Scientist: The target is a DUF6455 domain-containing protein from Labrenzia sp. 011, possibly just one domain: MERLNERAQLMGRMIETIGAMKQDRSSAQTDLALRSAAIRCIRCTHTETCRKWLEEHPEGAEKALPECPNASLFNSWIDD

The starting design is a 73-residue minibinder: QKKKKKKKKDTLKDLFEDIIEEFKSVFKELKRVVDRLRAQGASREEIEAAAKEIAKQNPNFTVEEVLALLELL

How does it sit?

Colleague: Every structure and outcome here is computed, not measured. Binder helix 1 lays L12, F16, I19 and F23 along the target's helices, while helix 3 rests L72 against target R3, L4 and I42. Binder E22 and E65 form salt bridges with target R35, and binder E64 and E71 with target R43.

Scientist: Call the best design so far the parent. Is the binder worse than its parent after F61R?

Colleague: No, it is predicted to bind about the same. This loop phenylalanine only grazes target R35, and arginine finds no lasting partner, so little seems at stake. The parent stays.

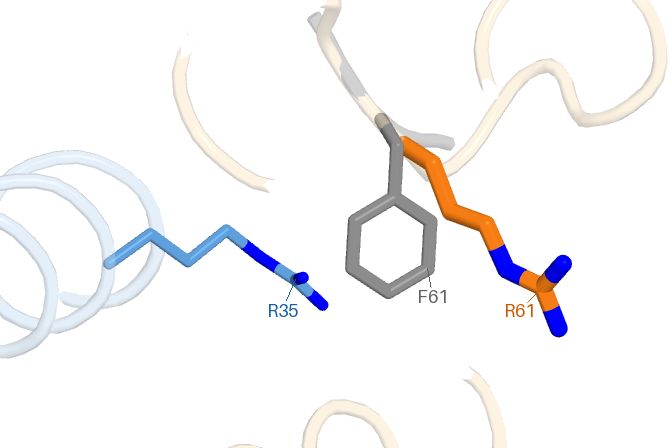
F61R near target R35, with the old side chain gray, the new one orange and target residues blue. Each close-up shows one of several predicted models, with close polar atoms joined by dashes; a bond that most other predictions lack is treated as absent in the text.

Scientist: Would K13R be expected to raise or lower binding?

Colleague: Raise it, most likely. Arginine keeps lysine's salt bridge from helix 1 to target E16, and adds packing and a backbone hydrogen bond with target M21. That extra anchoring may explain the gain. K13R is carried forward.

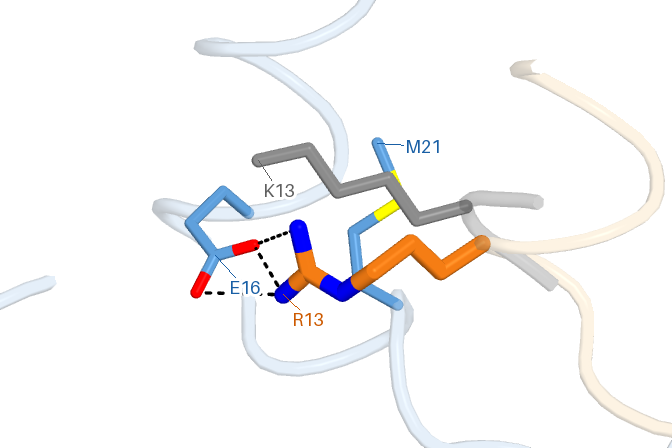
K13R with target E16 and M21.

Scientist: Quick check on F23D: gain, loss, or wash?

Colleague: A large predicted loss. The helix 1 ring lies against target R35, A38, I39 and I42, and the variant has no reliable placement. A short, charged side chain probably cannot cover this largely hydrophobic patch.

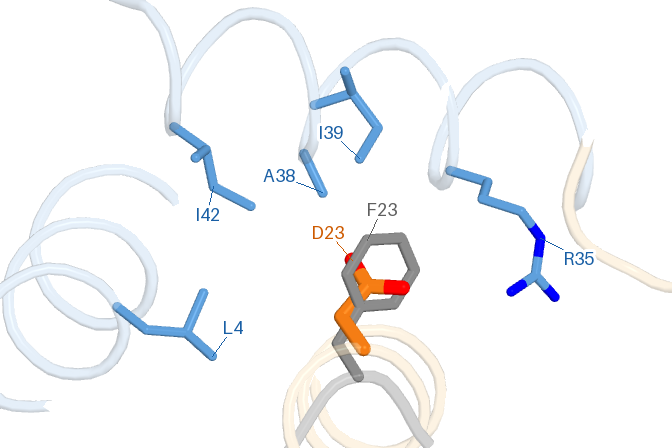
F23D with target L4, R35, A38, I39 and I42.

Scientist: Do F23R, K24Y and K31Q together hurt binding?

Colleague: Yes, predicted binding falls sharply, with no convincing bound arrangement. In the parent's helix 1, K24 hydrogen-bonds to target N5, while K31 hardly reaches target M1. Losing the F23 ring is a plausible cause, though it isn't isolated here.

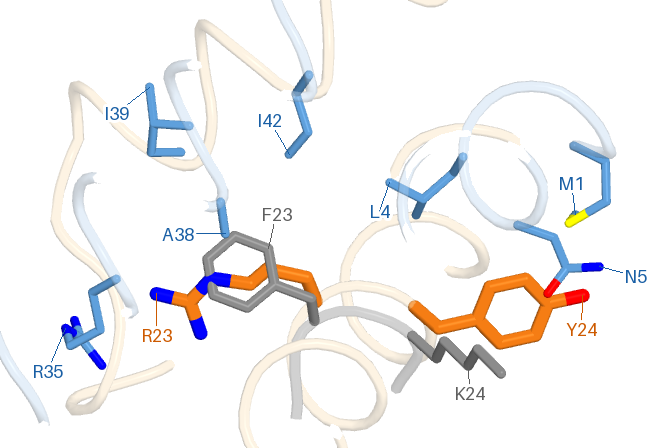
F23R and K24Y with target M1, L4, N5, R35, A38, I39 and I42.

Scientist: Is the variant with K9H and D10H worse than the parent?

Colleague: No, it is predicted to be better, and both helix 1 substitutions are kept. Position 9 has no stable target contact before or after, and position 10's backbone hydrogen bond moves from target S26 to R25. These contacts don't explain the gain.

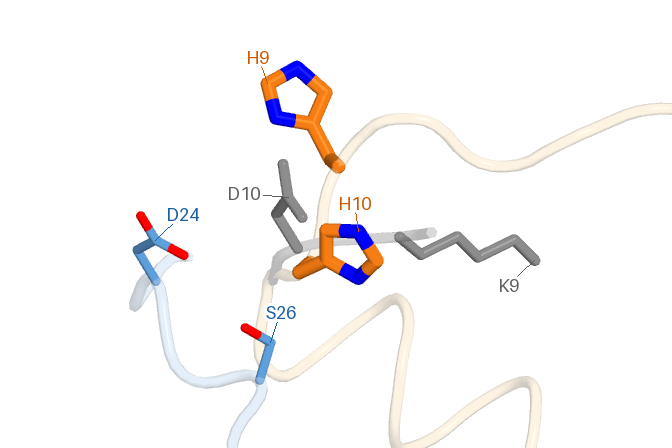
K9H and D10H with target D24 and S26.

Scientist: Is the binder improved by L12R, I19K and E65K?

Colleague: It appears not; modelled binding worsens greatly, with no dependable pose. Binder L12 nestles against target A20, M21, L34 and W77, and binder I19 against target D31, L34 and R35. Both become charged, while E65K puts a positive charge where an acid pairs with target R35. Any of these could be costly.

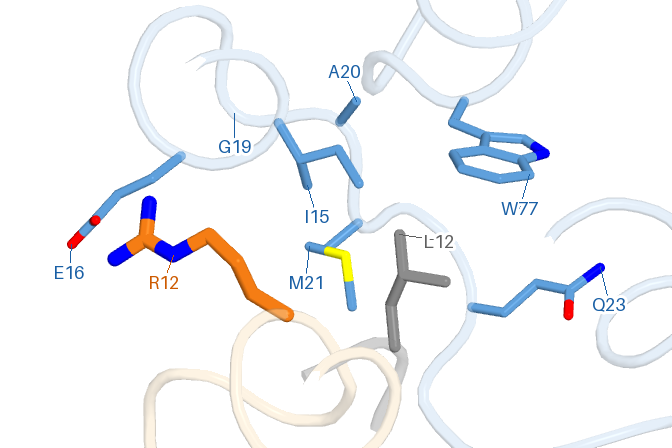
L12R with target residues including A20, M21, Q23 and W77.

Scientist: Is it a worse binder after T11N?

Colleague: No, expected binding is about the same. In helix 1, threonine leans on target K22, whereas asparagine skims target Q23 through S26. Binder L15 picks up target S26, perhaps compensating. The parent keeps T11.

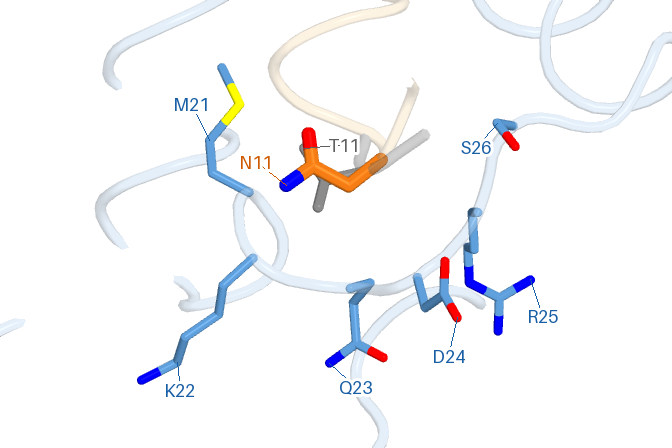
T11N beside target M21 through S26.

Scientist: Would F16N, E22K and L72Y raise or lower binding?

Colleague: Lower it greatly, by prediction, and the binder cannot be placed with confidence. F16N removes a ring from target M11, G12, M21 and L34. E22K reverses a charge facing target R35, and L72Y adds bulk against target R3, L4 and I42. The effects can't be separated.

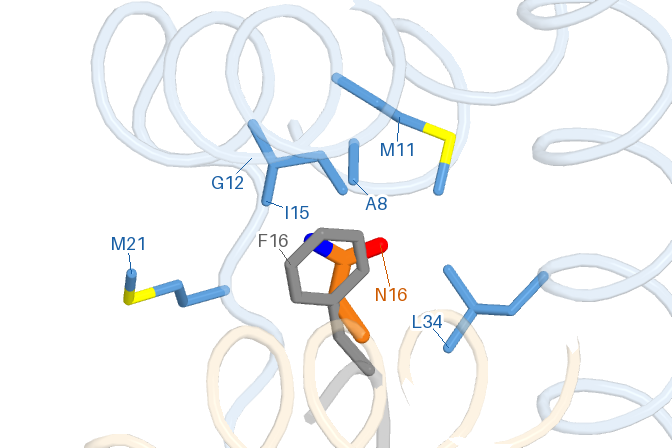
F16N with target A8, M11, G12, I15, M21 and L34.

Scientist: F23N with E65F: gain, loss, or wash?

Colleague: A large computed loss. Asparagine gives up the ring's packing against target R35, A38 and I42. Binder F65 still meets target I39 but cannot form the salt bridge to target R35. Both losses probably matter.

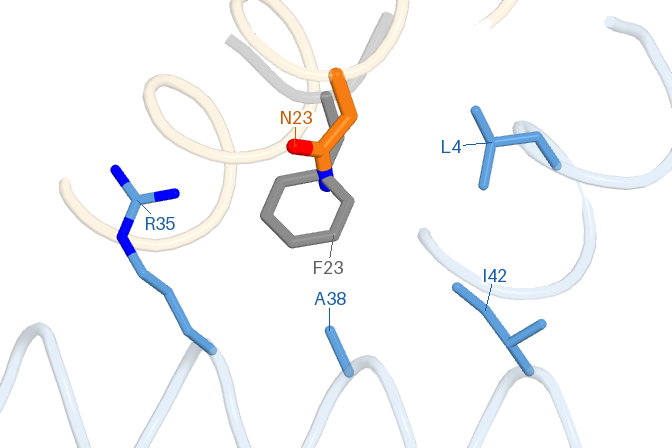
F23N with target L4, R35, A38 and I42.

Scientist: Do E22L, F23L and L72N hurt?

Colleague: Yes, predicted binding suffers badly. E22L removes a salt bridge to target R35, and binder L23 only brushes target L4, A38 and I39. Binder N72 retains target R3 and I42 but loses target L4. Hydrophobicity alone may not suffice at position 23, though the accompanying substitutions leave that uncertain.

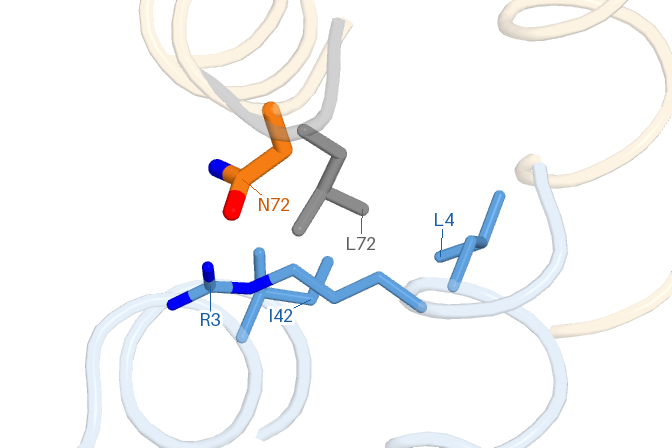
L72N with target R3, L4 and I42.

Scientist: Is the K24R variant worse than the parent?

Colleague: No, it is modelled as better. Arginine preserves the hydrogen bond to target N5 and adds packing against target M1 and L4, perhaps through its longer reach and broad, flat tip. It joins the parent.

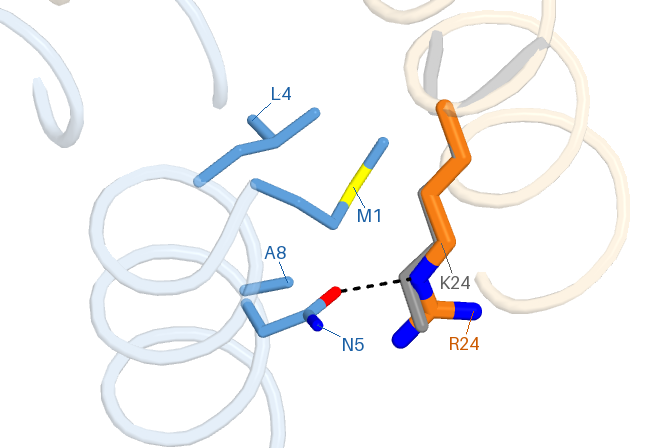
K24R with target M1, L4, N5 and A8.

Scientist: Is the binder improved by L12S, R24H and N60K?

Colleague: It appears not; predicted binding is far weaker. Binder H24 keeps arginine's contacts, and loop residue K60 keeps the backbone hydrogen bond to target R35. Serine hydrogen-bonds to the backbone of target A20 and still touches target W77, but loses leucine's packing against target A20, M21 and L34. That makes L12S the likeliest cause, though unproven.

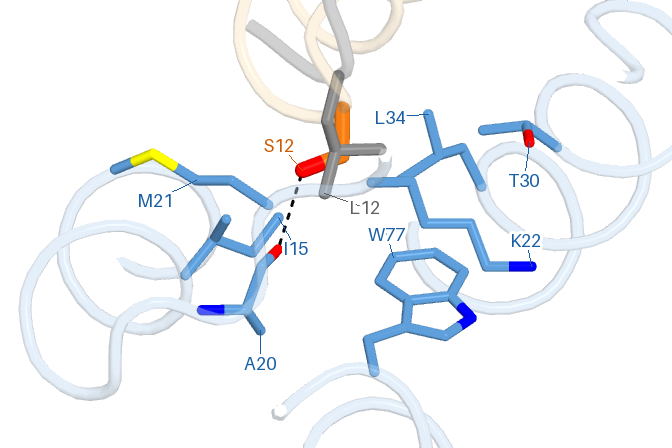
L12S with target residues including A20, M21, L34 and W77.

Scientist: Is it a worse binder after T11Q, I20M and L30F?

Colleague: No, it is expected to bind better, and all three helix 1 substitutions are kept. Glutamine settles against target K22, which threonine only grazes in this parent. Methionine meets target A8 as isoleucine does, and position 30 stays off the interface. Binder K5 and K8 gain contact with target M21 as binder R13 loses it. No single substitution can take the credit.

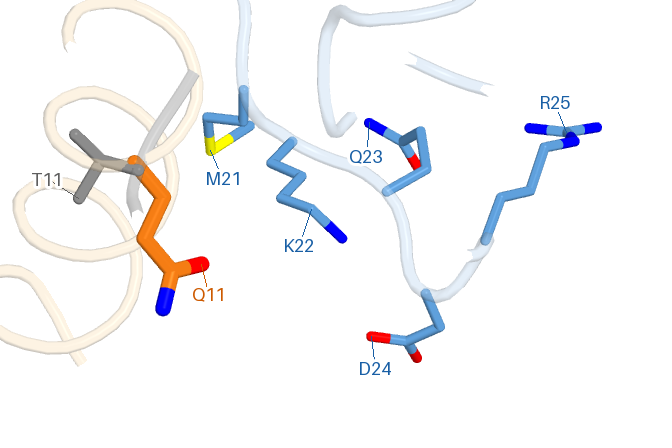
T11Q beside target M21 through R25.

Scientist: Would K2L, R24Q and F61H raise or lower binding?

Colleague: Raise it, the predictions say, so this becomes the parent. Position 2 remains without a steady partner, and position 61 still only skims target R35. Binder Q24 holds target L4 but loses the hydrogen bond to target N5. Elsewhere, binder H9, L69 and E71 gain packing against target G19, L4 and R43, respectively. The substituted residues' own contacts don't explain the improvement.

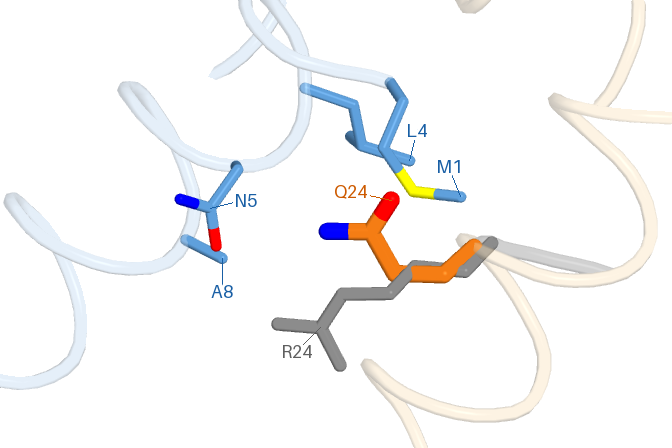
R24Q with target M1, L4, N5 and A8.

Scientist: E65R, E71D and L72F: gain, loss, or wash?

Colleague: A large predicted loss. All sit in helix 3. E65R replaces a salt bridge to target R35 with possible repulsion, the shorter D71 no longer rests on target R43, and F72 loses target L4 and R7 and the backbone hydrogen bond to target R3. Each may contribute.

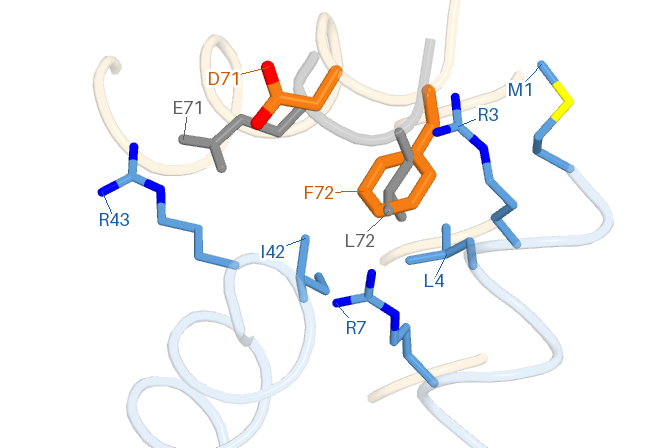
L72F and E71D with target M1, R3, L4, R7, I42 and R43.

Scientist: Does R13Y hurt the binder?

Colleague: Yes, it lowers predicted binding. Tyrosine lies against target G12 and E16 but loses arginine's hydrogen bond to the former's backbone and salt bridge to the latter. Packing apparently cannot replace those polar interactions, so arginine stays.

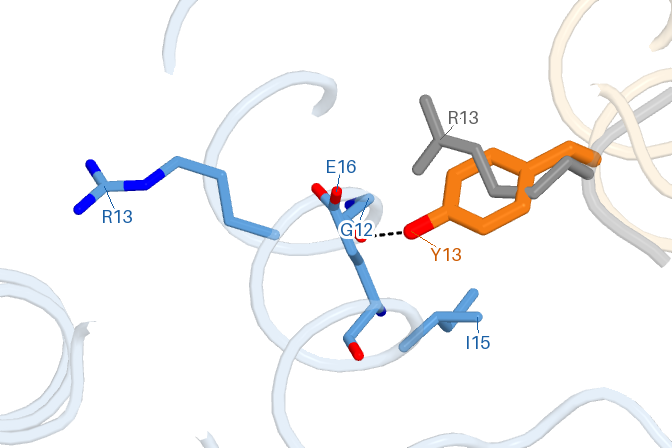
Binder substitution R13Y with the target's G12, R13, I15 and E16.

Scientist: Which design is best overall?

Colleague: The one carrying K2L, K9H, D10H, T11Q, K13R, I20M, K24Q, L30F and F61H. It has a confidently modelled interface and is predicted to bind far better than the start: QLKKKKKKHHQLRDLFEDIMEEFQSVFKEFKRVVDRLRAQGASREEIEAAAKEIAKQNPNHTVEEVLALLELL

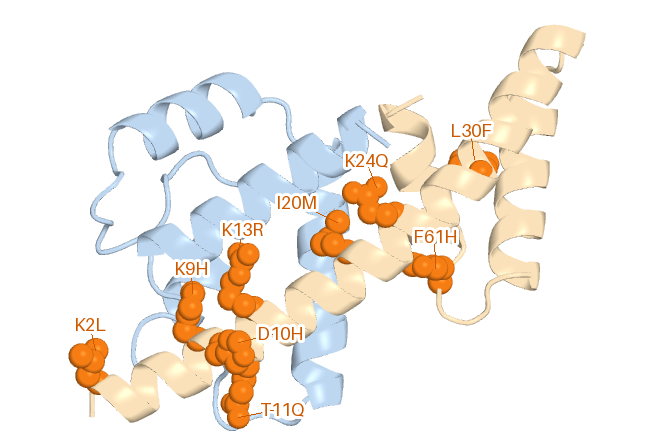
The final complex, with the target pale blue, the binder pale orange and side chains that differ from the start as orange spheres.

Scientist: What does this target want from a binder?

Colleague: The predictions favor a hydrophobic face built from binder L12, F16, I19 and F23, supported by L72. The clearest case is phenylalanine at 23, over target A38 and I42; evidence for the others comes from combined substitutions. Around that face, they favor arginine at binder position 13 for target E16, and glutamates at 22 and 65 for target R35. Binder position 24 accepts arginine or glutamine against target L4, and positions 11 and 61 tolerate some variety. They argue against charged or small polar residues on the hydrophobic face, tyrosine at 13, and removing or reversing the negative charges facing target R35.